Biochemist: The target is a cold shock domain-containing protein from Bacillota: MKGTVKWFSAKRGYGFLVDADGIDYFVHYSEIQSEGFKTLRNNMEVSFMVEEDEKGRSIAKCVVPISEETSEEE

The starting nanobody, numbered sequentially, is: QVQLQQSGGGLVQAGGSLRLSCAASGRTSSPAIVGWFRQAPGKEREFVGGIRRIFGTTTYADSVRGRFTISRDDAKATVYLQMNSLKPEDTAVYYCATDRNNRAYIDFEDLDIWGQGTQVTVSS

The predicted pose of the binder on its target:
């Protein structure tokens, strides 16, 4: 799936994504697939997977930055 | 803001069937979660069942499992509650509900946007 980072807190270790349908997803820092610090920037485009937790809720997994603005990693 | 418009309902004989509709409009036509609830006179509102959009997962209260089915028509932005083998104890006002922030990770008990309600009456 593709989505946009709504916000992410490196201090708290989690944040939220939104997809094209306006659905809001929880993301834990351990799911971020980037080099160095596991963090995301607001409005960054990402690719991610969705899994059901034990309550059937949808959570984001395997989050990969795909924004053309990935130059912020430089 | 998302709005939910309900339709269907009415009077039916025991053993009959009805289909309720819950159409989403406004901020989103693609709610991440829709729950169905009912409230009989003098009773607290109770969960009937729900659907989560991402995997299409449906959940049902034990009292309706096997008789009620929830489905979704994305083209019409509508969730349906198909009620079969109706019993007099199914008589209630039925409500659909969703989350104002369209969160995929929210529980059915925390839904805060409600449809207007639809009376269902099952005669013996």

Structural biologist: All structures and binding changes here are computed from modelled interfaces, not measured.

Biochemist: What does R52L do in the binder's CDR2?

Structural biologist: R52 lies against target G56 and R57. The mutant is expected to be a much weaker binder than the reference, our starting design. It finds no reliable pose, perhaps because leucine lacks arginine's reach and polar tip.

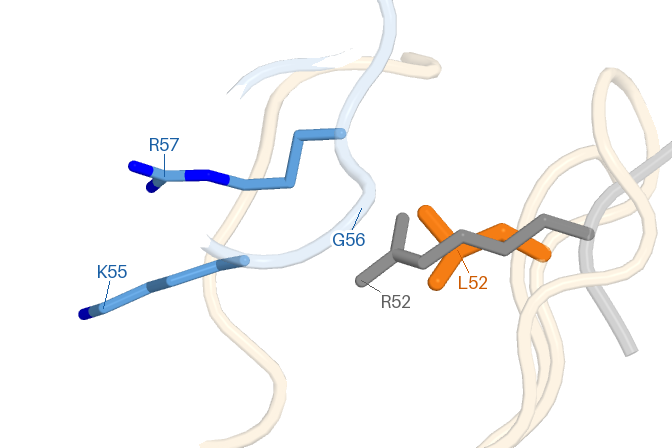
Binder edit R52L near target K55, G56 and R57, with the old side chain gray, the new one orange and target residues blue. In every panel, a dashed line is a polar contact in that particular model; the text counts only contacts that most of the models share.

Biochemist: And S30I, in CDR1?

Structural biologist: S30 only grazes target I23. Predicted binding is essentially unchanged. Isoleucine makes no lasting contact, suggesting a peripheral position, although binder R53 now rests against target D21. The reference stays.

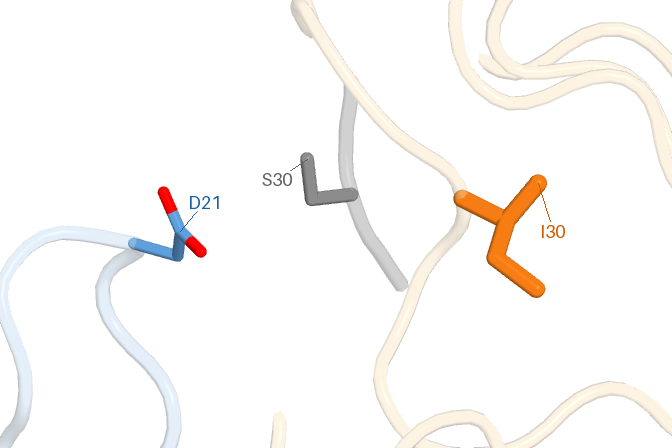
S30I near target D21.

Biochemist: What about R52T?

Structural biologist: This again replaces the arginine against target G56 and R57. It is predicted to destabilize the complex. The pose becomes uncertain, and short, branched threonine probably cannot span the gap.

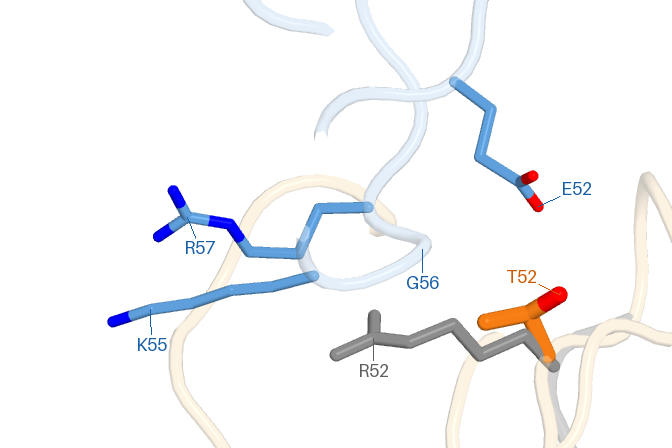
R52T near target E52, K55, G56 and R57.

Biochemist: How do N102T and A104M fare together in CDR3?

Structural biologist: N102 hydrogen-bonds to the backbone of target G22, touches I23 and pairs backbones with D24. A104 pairs backbones with target D24 and S58 and touches Y25. By the model, this mutant is far less likely to bind. No dependable pose emerges. Either threonine's branching or methionine's bulk could upset the pairing.

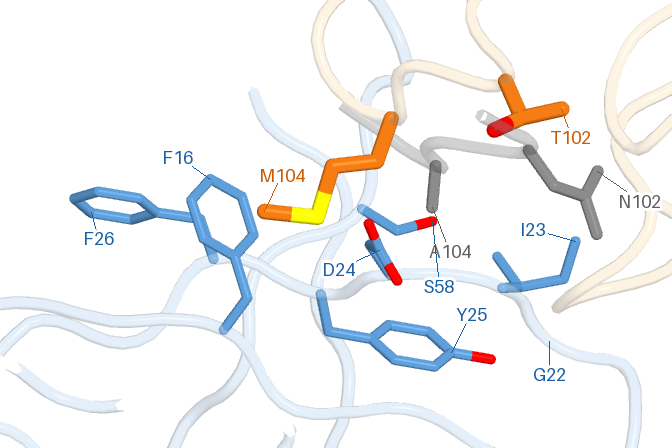
N102T and A104M near target F16, G22, I23, D24, Y25, F26 and S58.

Biochemist: Suppose N102T comes with A104H instead?

Structural biologist: The same backbone-pairing residues change, and predicted binding is sharply reduced. The binder has no convincing placement. Histidine may crowd the target's strands, but both mutants share N102T, so position 104 cannot be judged separately.

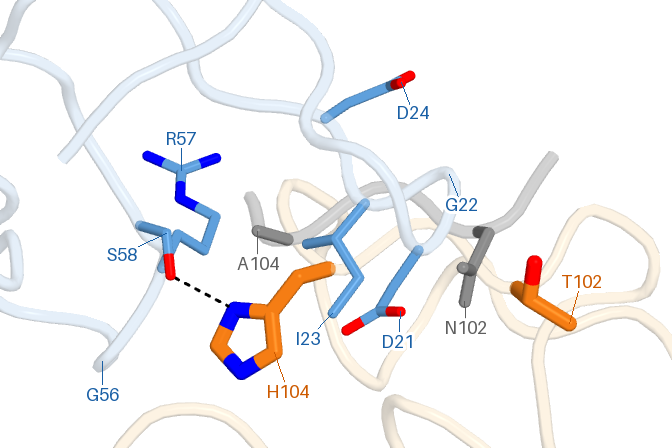
N102T and A104H near target D21, G22, I23, D24, G56, R57 and S58.

Biochemist: What happens with S30I plus Y105D?

Structural biologist: S30 brushes target I23, while Y105, in CDR3, covers target F16, D24, Y25 and F26. The mutant is expected to be a stronger binder, and both edits enter the reference. I30 makes no steady contact and D105 keeps only target F26. Binder R53 settles against target D21, and binder R103 against target F16. Since S30I alone is neutral, Y105D probably drives the gain, perhaps by making room for R103.

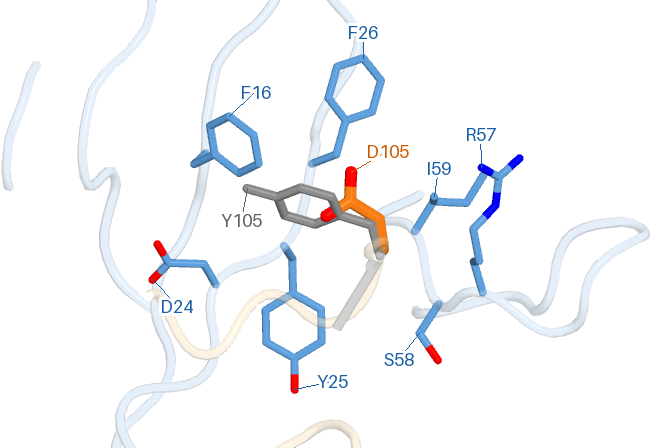
Y105D near target F16, D24, Y25, F26, R57, S58 and I59.

Biochemist: And N102I by itself?

Structural biologist: N102 bonds to the target backbone at G22 and D24. The edit is predicted to destabilize the complex severely, leaving no trustworthy pose. Isoleucine's side chain cannot hydrogen-bond, so the amide probably matters.

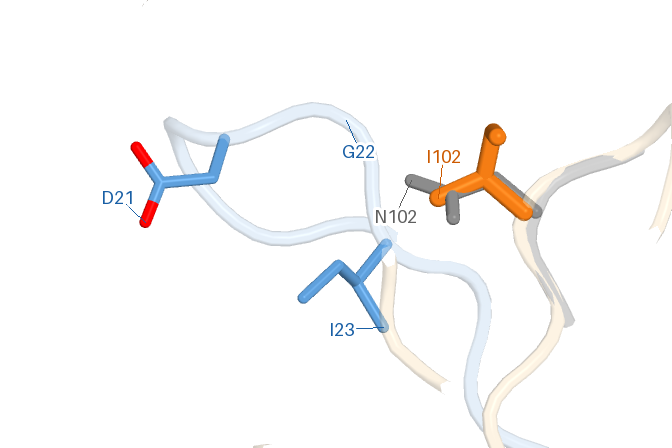
N102I near target D21, G22 and I23.

Biochemist: What about R27K in CDR1 with I106W in CDR3?

Structural biologist: R27 skims target D21, and I106 skims target R57. Predicted binding is about the same, so neither is kept. K27 holds no steady contact and W106 still only brushes R57, suggesting that both sit at the margin.

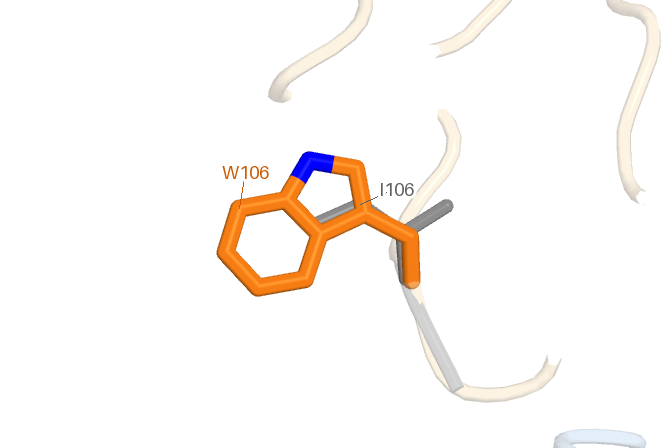
I106W, with no target residue close enough to be drawn.

Biochemist: How does R53K do in CDR2?

Structural biologist: R53 forms a salt bridge with target D21 and leans on I23. By the model, the mutant is more likely to bind, and it becomes the reference. Lysine keeps both interactions, while binder I54, F55 and D105 lose close contact with target S58, E51 and F26, respectively. The contacts don't explain the gain.

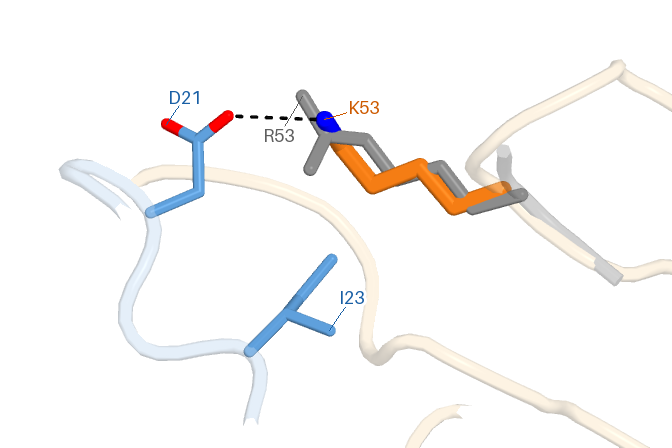
R53K near target D21 and I23.

Biochemist: And F55Y, further along that loop?

Structural biologist: Binder F55 rests on target V50 and E52. Predicted binding is effectively unchanged, and phenylalanine stays. Tyrosine keeps both contacts and adds a hydrogen bond to V50's backbone, which may merely replace one to water.

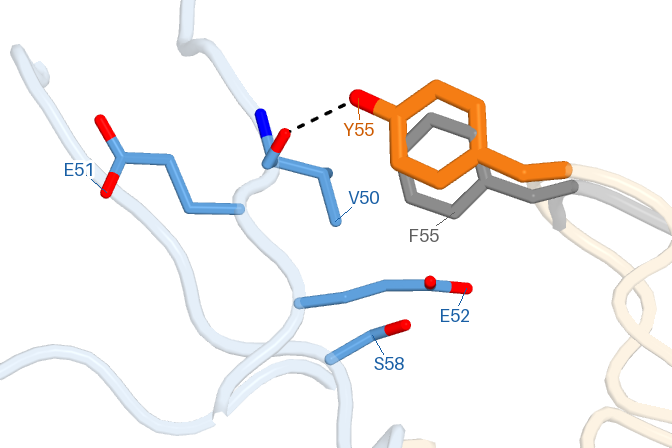
F55Y near target V50, E51, E52 and S58.

Biochemist: What if R52L is paired with F55H?

Structural biologist: Binder R52 now hydrogen-bonds to the backbone of target G56 and touches R57, while binder F55 covers target V50 and E52. This is expected to be a far weaker binder, with no settled pose. R52L is damaging alone, so we learn little about histidine.

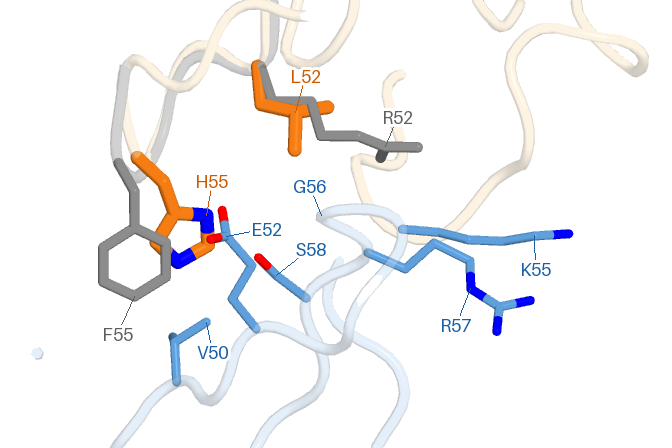
R52L and F55H, laid onto the earlier design's pose, near target V50, E52, K55, G56, R57 and S58.

Biochemist: How about a polar replacement, R52N?

Structural biologist: It replaces the arginine bonded to target G56. Predicted binding is greatly reduced, and the placement is unreliable. Asparagine can donate hydrogen bonds but is probably too short here.

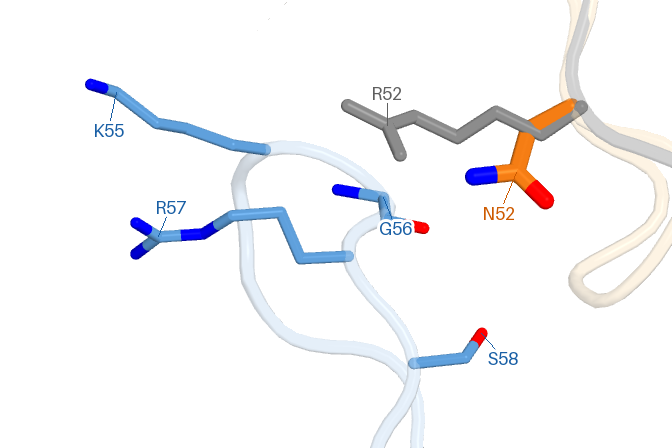
R52N, laid onto the earlier design's pose, near target K55, G56, R57 and S58.

Biochemist: What do I54L and N102W do together?

Structural biologist: I54, in CDR2, sits against target Y25 and V50, and N102 runs along target G22 to D24. The model makes this mutant much less likely to bind. It has no clear pose. Losing the amide is a plausible cause, given N102I, but this pair cannot separate the edits.

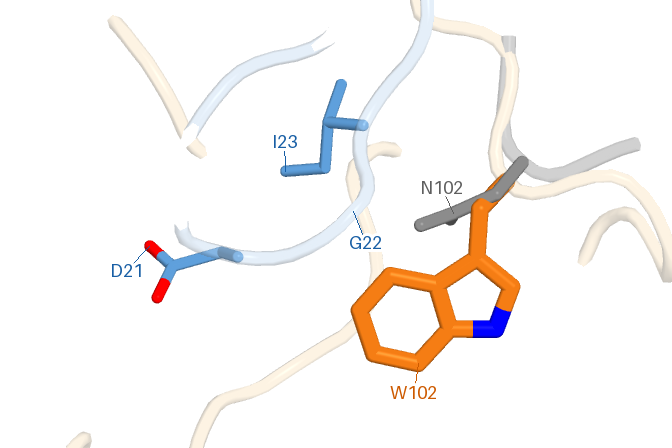
N102W near target D21, G22 and I23.

Biochemist: And I54L alone?

Structural biologist: I54 touches target Y25 and V50. The edit is predicted to stabilize the complex and joins the reference. Leucine keeps V50 and trades Y25 for target M1, so branching further from the backbone may suit this hydrophobic patch. That also points to N102W as the previous mutant's problem.

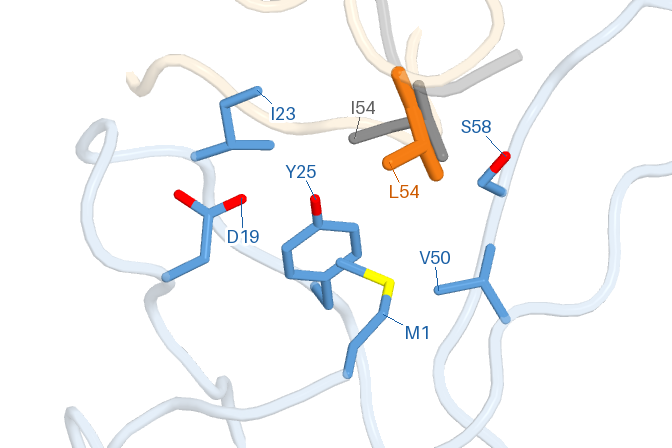
I54L near target M1, D19, I23, Y25, V50 and S58.

Biochemist: What does K53F do?

Structural biologist: K53 pairs its charge with target D21 and touches I23. Predicted binding is heavily reduced, with no credible pose. An aromatic ring might suit I23, but it cannot form the salt bridge, which is probably the costly loss.

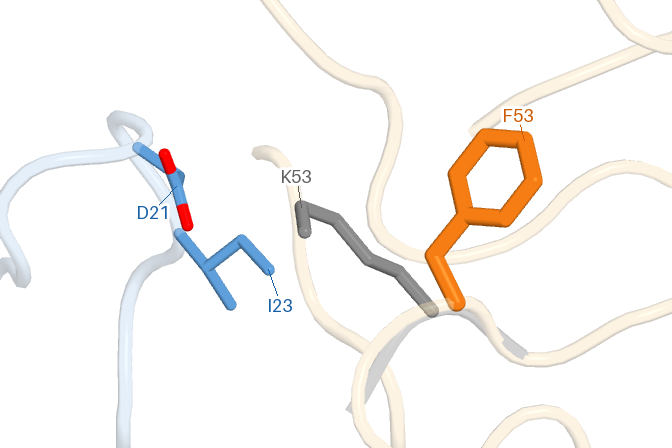
K53F, laid onto the earlier design's pose, near target D21 and I23.

Biochemist: And R52K?

Structural biologist: In this reference, R52 hydrogen-bonds to the backbone of target K55 and lies along G56 and R57. The mutant is expected to be a much weaker binder. Lysine bonds to G56's backbone but loses the packing. Charge alone seems insufficient, and arginine's long reach and flat guanidinium group may be what fit this site.

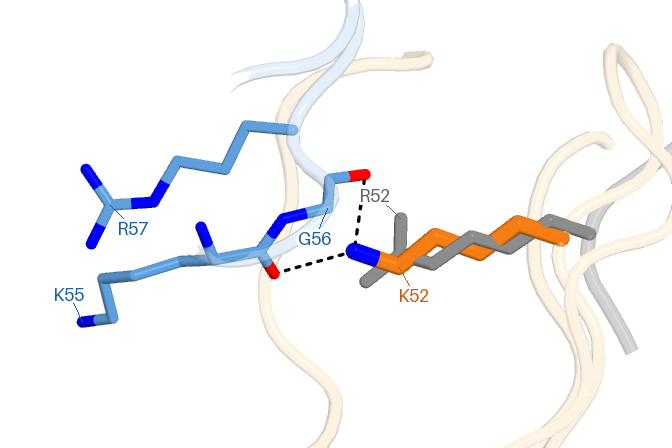
R52K near target K55, G56 and R57.

Biochemist: What about D107A, in CDR3?

Structural biologist: D107 lies against target R57 in a salt bridge. By the model, the mutant is less likely to bind. Alanine hardly reaches R57, binder R52 shifts its hydrogen bond from target K55 to G56, and binder A104 loses packing against target S58. The charge pair probably steadies this region.

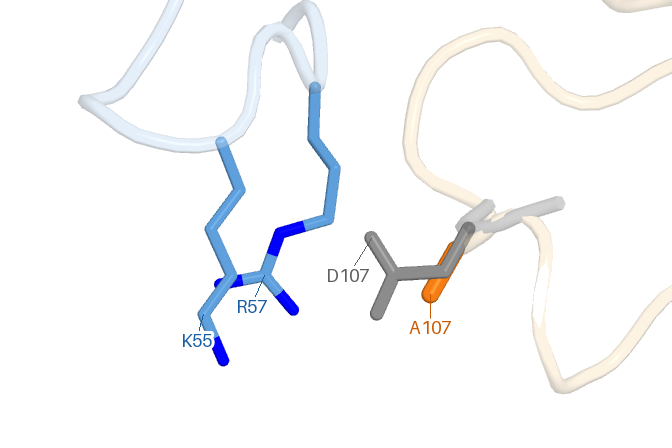
D107A near target K55 and R57.

Biochemist: How does R103E fare?

Structural biologist: Binder R103 rests on target F16. The edit is predicted to destabilize the complex greatly, and the pose is poorly defined. Glutamate would forfeit any cation–π attraction to that ring and may repel nearby target D24.

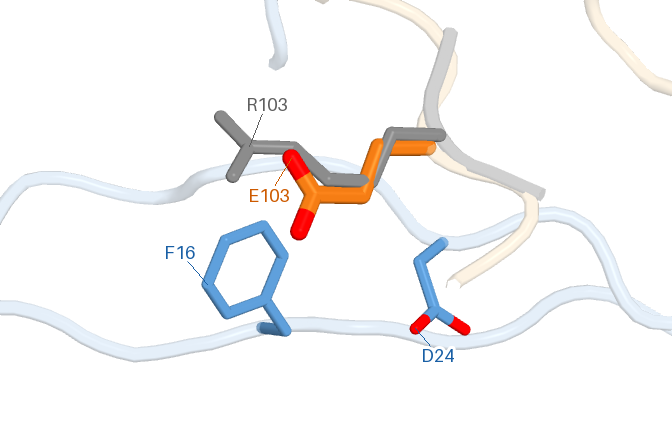
R103E near target F16 and D24.

Biochemist: And R103Y with D105V?

Structural biologist: R103 contacts target F16, while D105 lightly touches target F26, R57, S58 and I59. Predicted binding is much reduced, and no firm pose remains. Losing either charge could be responsible, as neither edit appears alone.

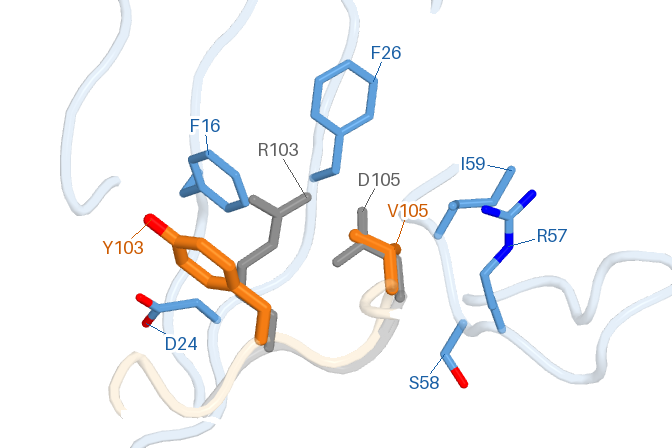
R103Y and D105V near target F16, D24, F26, R57, S58 and I59.

Biochemist: Which design comes out best overall?

Structural biologist: The reference carrying S30I, Y105D, R53K and I54L. It is expected to be a far stronger binder than the starting design, though its modelled interface is only moderately confident.

Its sequence is: QVQLQQSGGGLVQAGGSLRLSCAASGRTSIPAIVGWFRQAPGKEREFVGGIRKLFGTTTYADSVRGRFTISRDDAKATVYLQMNSLKPEDTAVYYCATDRNNRADIDFEDLDIWGQGTQVTVSS

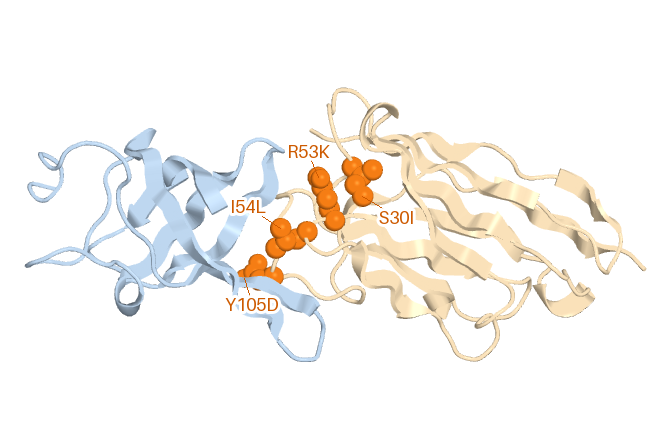
The final complex, with the target pale blue, the binder pale orange and side chains that differ from the start as orange spheres.

Biochemist: So what does this target want from a binder?

Structural biologist: The predictions favor an interface carried by CDR2 and CDR3. In CDR2, they favor arginine at 52 against target K55 to R57, and a positive residue at 53, preferably lysine, for target D21. Leucine suits 54, against target M1 and V50, and phenylalanine or tyrosine suits 55, over target V50 and E52.

In CDR3, they favor N102 and A104 pairing with the target's backbone, though the need for a small residue at 104 is not isolated. They also favor R103 on target F16, aspartate over tyrosine at 105, and D107 paired with target R57. Binder positions 27, 30 and 106 appear tolerant of the edits tried.

They argue against replacing R52, even with lysine, putting hydrophobic residues at 102, reversing the charge at 103, or removing the salt bridges at 53 and 107.